# Designing a nanobody against ClpS

A cysteine sits on a strand of ClpS, in a site it shares with nearby leucines and a helix bearing glutamates and a histidine. The target is the ATP-dependent Clp protease adapter protein ClpS from Neisseriaceae, and the binder is a nanobody (VHH). All structures and binding effects here are computed rather than measured, and may be mistaken.

Target sequence: MNNPTTRQDSDTLLQRQETPPLKRYGVFLLNDDYTTMEFVVEVLTEIFMLGEEQAVAVMLLVHHEGKGLCGTYTRDVAQTKQQQVMQRAKAQEFPLQCIVEEV

Starting nanobody: EVQLVESGGGLVQPGGSLRLSCAASGSTSSFLLLAWYRQAPGKGRELVAGITGSGRTIYADSVKGRFTISRDNAKNTLYLQMNSLRPEDTAVYYCAFFGVSVVSGLPEVYWGQGTLVTVSS

Numbering runs sequentially along each chain and follows no antibody scheme. At the start, the binder's CDR1 and CDR2 lie against the target helix, while CDR3 spans that helix and the strand carrying Cys70. Each candidate makes one substitution in the parent, the best design so far, and is compared with it.

## Val102Glu

The binder's Val102, in CDR3, has no steady contact with the target. With glutamate here, predicted affinity is higher, and the candidate becomes the parent. Glu102 has no steady partner either, so contacts do not explain the gain. A charged side chain may simply suit a position facing solvent.

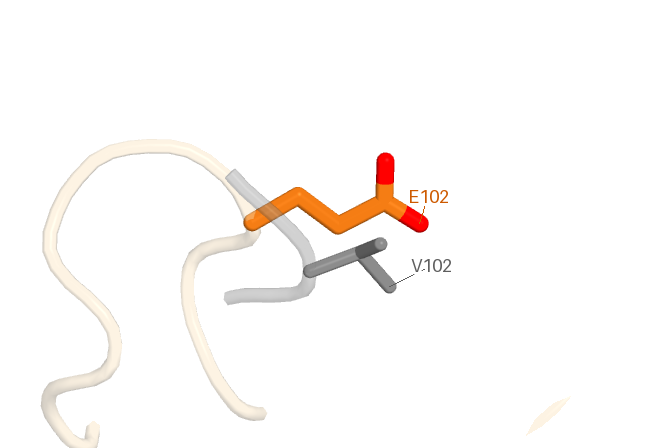
Val102Glu, with no target residue near enough to draw; close-ups show the old side chain in gray, the new one in orange and target residues in blue. Dashes in these pictures mark polar contacts in a single prediction; some don't hold up in repeat predictions, and the text doesn't count them.

## Phe98Leu

Phe98 in CDR3 rests against Gln54 and Ala57 of the target helix. Replacing it with leucine is expected to enhance affinity, and Leu98 is carried forward. It keeps only the Ala57 contact. Meanwhile, the binder's Leu33 shifts from Ala57 to the target's Leu61, and its Trp111 gains a hydrogen bond to the target's Glu53. Removing the rigid ring may let neighboring residues settle against the helix.

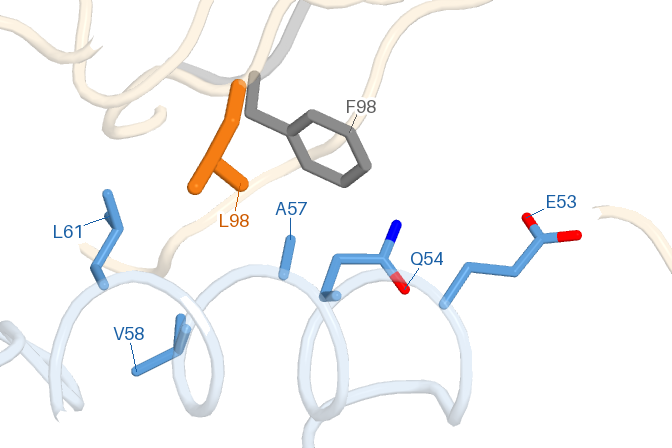
Phe98Leu beside the target's Glu53, Gln54, Ala57, Val58 and Leu61.

## Arg56Lys

In the parent, Arg56 of CDR2 forms a salt bridge with the target's Glu65. Lysine leaves predicted binding essentially unchanged, so arginine stays. Lys56 hydrogen-bonds to the backbone of the target's His64 instead, which suggests that one polar contact can stand in for another here.

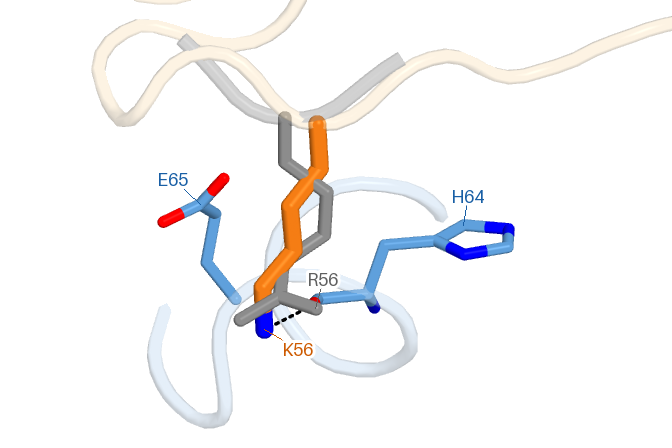
Arg56Lys with the target's His64 and Glu65.

## Gly105Ala

Gly105 in CDR3 uses its backbone to hydrogen-bond with the target's Thr72, including a main-chain pairing with the strand. The modelled interaction gets weaker with alanine, and the parent is kept. Ala105 preserves the main-chain pairing but loses the additional bonding to Thr72. Even a methyl group may restrict the backbone shape needed to meet the strand fully.

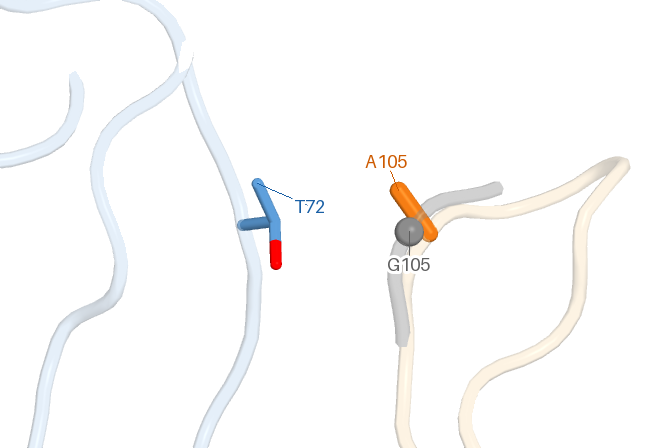
Gly105Ala next to the target's Thr72.

## Ile58Gly

The side chain of Ile58, in CDR2, lies against the target's His64. Predicted affinity is much lower with glycine, which is not retained. Gly58 only grazes the histidine. New framework contacts, from Arg45 to the target's Glu53 and from Leu47 to its Leu60, do not compensate. The likely cost is the lost nonpolar cover over the histidine ring, perhaps along with a looser backbone.

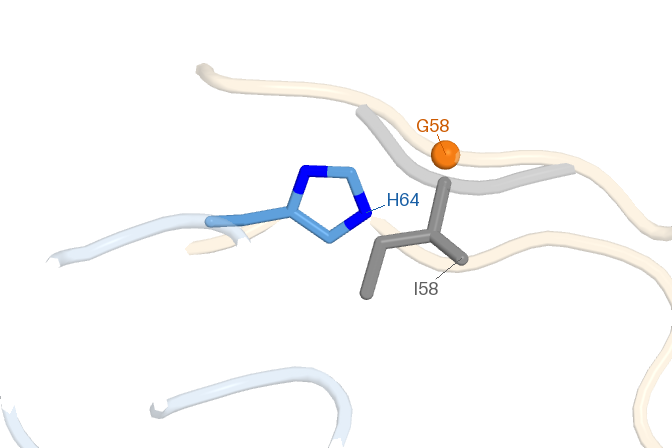
Ile58Gly near the target's His64, with the old binder laid onto the new pose.

## Pro107Phe

Pro107 in CDR3 nestles among the target's Leu50, Val58 and Cys70, where loop, helix and strand come together. Phenylalanine is expected to hurt binding greatly, and proline stays. The candidate has no reliably modelled binding arrangement, so its contacts cannot be read. The aromatic ring may be too large for this spot, and the loop also loses proline's backbone constraint.

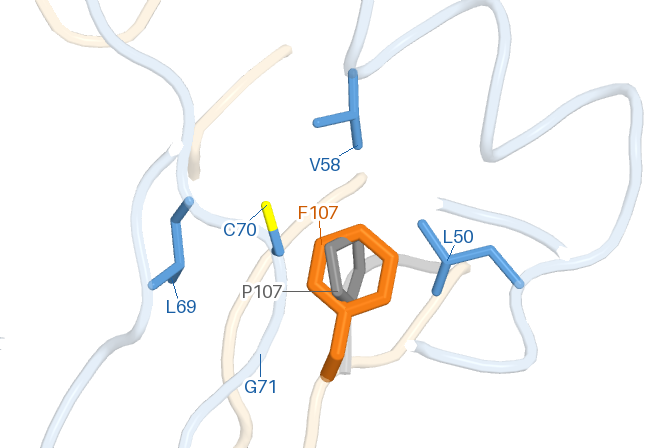
Pro107Phe with the target's Leu50, Val58, Leu69, Cys70 and Gly71.

## Leu33Asp

Leu33 in CDR1 makes a hydrophobic contact with the target's Leu61. With aspartate, predicted binding is sharply reduced, and the parent stands. Where this candidate sits on the target is uncertain. A carboxylate beside a leucine would give up water without finding a polar partner, which is a plausible reason for the loss.

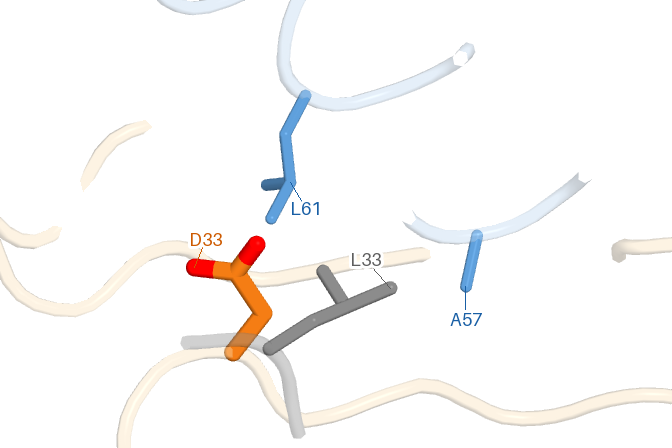
Leu33Asp, laid onto the earlier design's pose, with the target's Ala57 and Leu61.

## Gly105Asp

This candidate puts aspartate in place of Gly105, whose backbone bonds to the target's Thr72. The modelled interaction becomes far weaker, so glycine remains.

Asp105 keeps only the main-chain pairing with Thr72 and leans on the target's Tyr73, which the binder's Leu106 no longer touches. The binder's Leu33 and Leu98 also lose their helix contacts. Its Leu32, Leu47 and Ser104 pick up the target's Leu69, Leu60 and Arg24, respectively. Taken with alanine, this suggests that a side chain at 105 disturbs the fit to the strand, and that a larger, charged one shifts the wider interface.

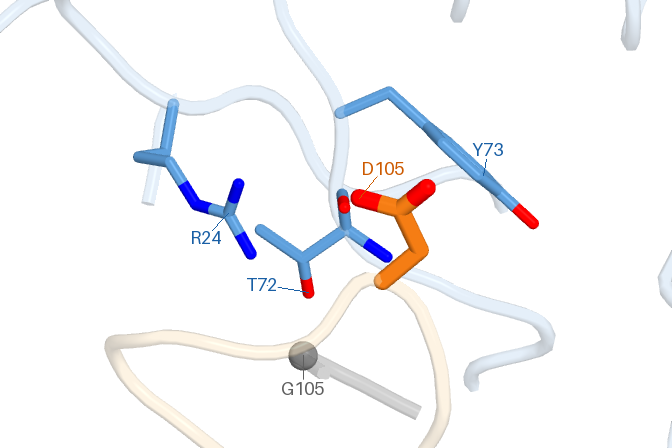
Gly105Asp with the target's Arg24, Thr72 and Tyr73.

## Val100Arg

Val100 in CDR3 just brushes the target's Leu69. Arginine is expected to reduce affinity substantially and is not adopted. No dependable pose emerges for the complex. Although valine makes little contact, a long, charged side chain may not fit beside this nonpolar surface, or may alter the loop's shape.

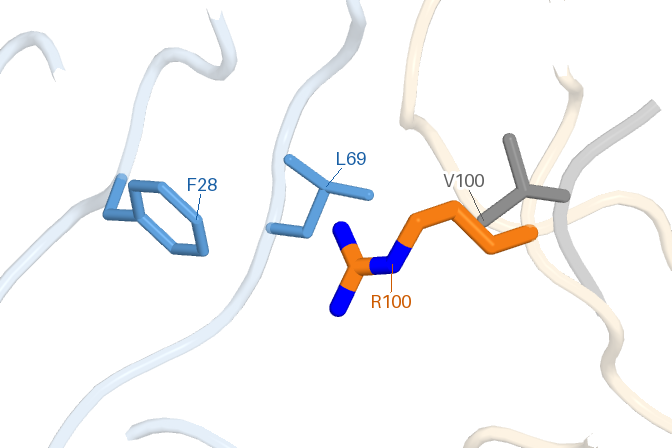
Val100Arg, laid onto the earlier design's pose, with the target's Phe28 and Leu69.

## Leu98Met

The parent's Leu98 touches the target's Ala57. Predicted affinity is about the same with methionine, and leucine is kept. Met98 reaches Val58 and Leu61 as well as Ala57, but the broader contact brings no clear benefit. Either non-aromatic hydrophobic side chain seems to serve here.

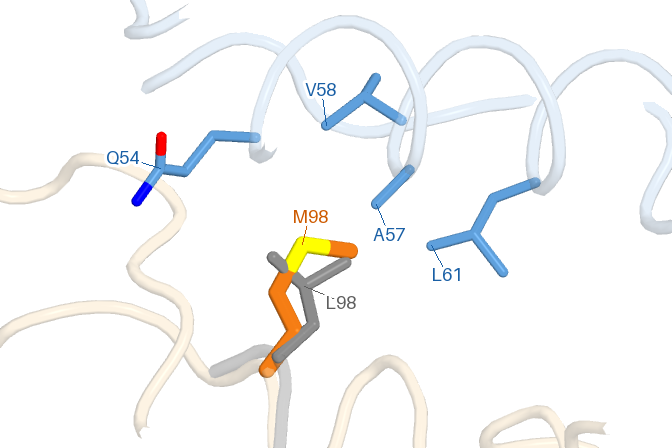
Leu98Met with the target's Gln54, Ala57, Val58 and Leu61.

## Leu33Tyr

Tyrosine replaces the binder's Leu33, which sits against the target's Leu61. Predicted binding is greatly reduced, leaving the parent in place. Tyr33 scarcely meets Leu61, and the salt bridge from the binder's Arg56 to the target's Glu65 disappears. Together with aspartate, this points to a position that needs both nonpolar character and roughly leucine's size.

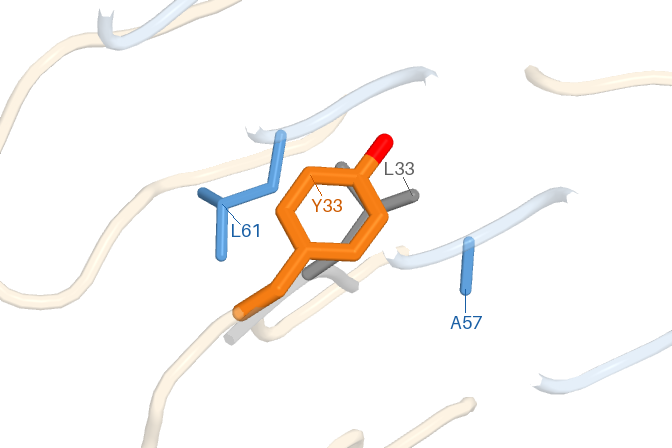
Leu33Tyr near the target's Ala57 and Leu61.

## Val109Leu

Val109 in CDR3 contacts the target's Gln54. The modelled interaction gets stronger with leucine, and this candidate is the new parent.

Leu109 extends across both Glu53 and Gln54. The binder's framework residue Arg45 now rests on Glu53 and forms a salt bridge with it, while Trp111 loses its hydrogen bond to that glutamate and Leu98 loses its contact with Ala57. The longer side chain probably covers the nonpolar stems of Glu53 and Gln54 better, and the salt bridge may add to the gain.

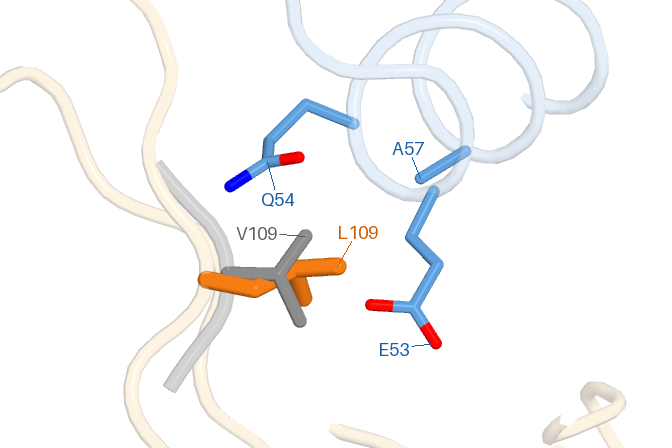
Val109Leu with the target's Glu53, Gln54 and Ala57.

## Arg56His

Histidine takes the place of the binder's Arg56, the salt-bridge partner of the target's Glu65. Predicted affinity hardly moves, and the parent keeps arginine. His56 hydrogen-bonds to both Glu65 and the backbone of the target's His64. As with lysine, other polar contacts appear able to replace the salt bridge.

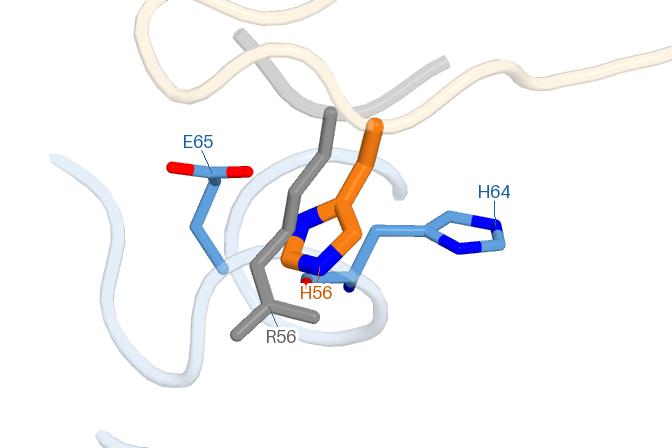
Arg56His with the target's His64 and Glu65.

## Pro107Ile

Here isoleucine replaces the binder's Pro107 amid the target's Leu50, Val58 and Cys70. The substitution is expected to reduce affinity and is set aside.

Ile107 touches Leu50, Leu69, Cys70 and Gly71, and its backbone hydrogen-bonds to Gln54, but it misses Val58. The binder's Arg45 lets go of the target's Glu53, and its Leu106 leaves Leu50. Hydrophobicity alone seems insufficient: proline may hold the loop in a shape that supports these other contacts.

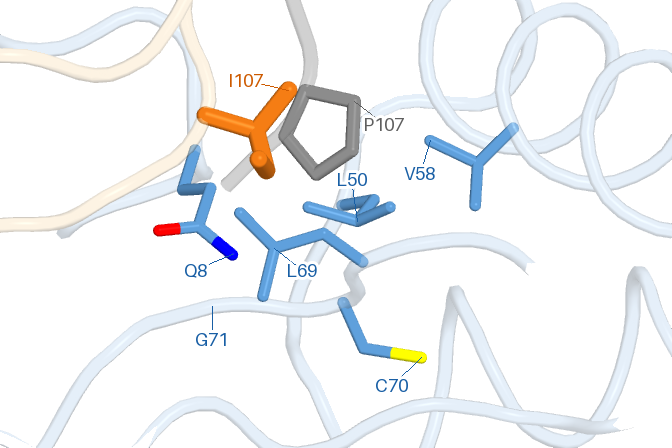
Pro107Ile with the target's Gln8, Leu50, Val58, Leu69, Cys70 and Gly71.

## Pro107Gln

Glutamine brings a polar side chain to the binder's position 107, where proline meets the target's Leu50, Val58 and Cys70. Predicted affinity is lower, so proline is retained.

Gln107 trades those contacts for the target's Leu69, lying against it and bonding to its backbone. The binder loses Gly105's main-chain pairing with Thr72, Leu106's contact with Leu50 and Arg45's salt bridge. Its Leu33 gains the target's Ala57 and its Tyr37 gains Glu53, without making up the difference. The amide probably suits the nonpolar spot poorly, and the loop again appears to shift.

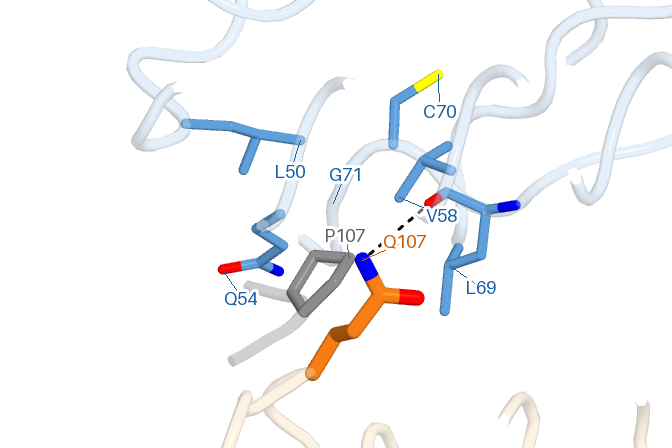
Pro107Gln with the target's Leu50, Gln54, Val58, Leu69, Cys70 and Gly71.

## Leu109Thr

The parent's Leu109 lies across the target's Glu53 and Gln54. Threonine is expected to hurt binding, and leucine stays. Thr109 makes only a glancing contact with Gln54, and the binder's Arg45 loses both its packing and its salt bridge with Glu53. Threonine is short and branched like valine, which supports the idea that leucine's reach matters.

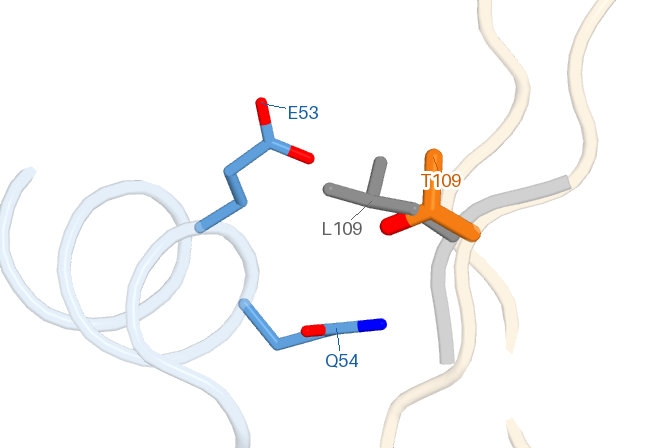
Leu109Thr with the target's Glu53 and Gln54.

## Pro107Leu

Leucine is placed at the binder's Pro107, the residue touching the target's Leu50, Val58 and Cys70. The modelled interaction weakens, and the parent is unchanged.

Leu107 contacts Leu50, Leu69 and Cys70 and makes a backbone hydrogen bond to Gln54. As with isoleucine, it misses Val58, while the binder's Arg45 and Leu106 part from Glu53 and Leu50, respectively. The likeliest reading across all the replacements is that proline supplies both a compact fit and a constrained backbone.

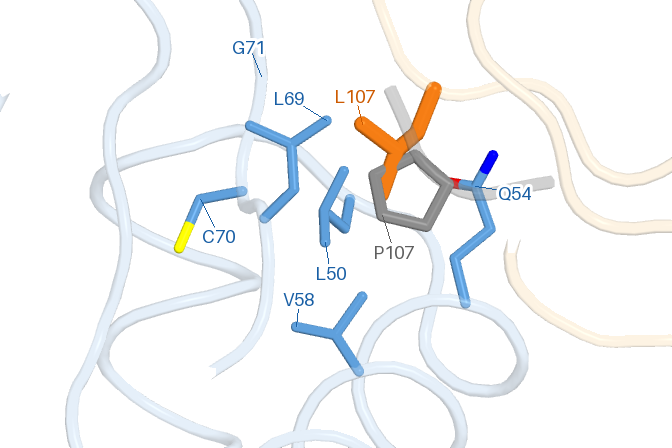
Pro107Leu with the target's Leu50, Gln54, Val58, Leu69, Cys70 and Gly71.

## The final design

The best design overall carries Phe98Leu, Val102Glu and Val109Leu, all in CDR3. Its predicted affinity is much higher than that of the starting nanobody, and its interface is modelled with confidence.

Final nanobody: EVQLVESGGGLVQPGGSLRLSCAASGSTSSFLLLAWYRQAPGKGRELVAGITGSGRTIYADSVKGRFTISRDNAKNTLYLQMNSLRPEDTAVYYCAFLGVSEVSGLPELYWGQGTLVTVSS

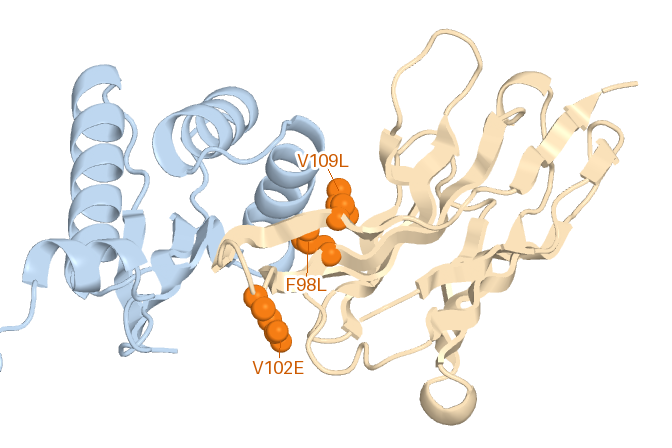
The whole final complex, with the target in pale blue, the binder in pale orange and side chains that differ from the start as orange spheres.

## What ClpS wants from a binder

Along the target's strand, the predictions favor glycine at binder position 105 to bond with Thr72, and proline at 107 to fit among Leu50, Val58 and Cys70. Between them, the binder's Leu106 touches Leu50 and Tyr73, though it was not varied.

Along the helix, they favor leucine at binder position 33 against Leu61, isoleucine at 58 over His64, and leucine at 109 across Glu53 and Gln54, with the binder's Arg45 pairing with Glu53. The target's Glu65 takes hydrogen bonds from the binder's Thr52 and Ser54, also not varied, while arginine, lysine and histidine serve about equally at 56. Leucine or methionine suits binder position 98, and glutamate is preferred to valine at 102, although neither position has a steady contact in the final design.

The predictions argue against adding a side chain at binder position 105, replacing Pro107, removing the side chain at 58 or shortening the one at 109. They also disfavor aspartate or tyrosine at 33 and arginine at 100, both positions that face leucines of the target.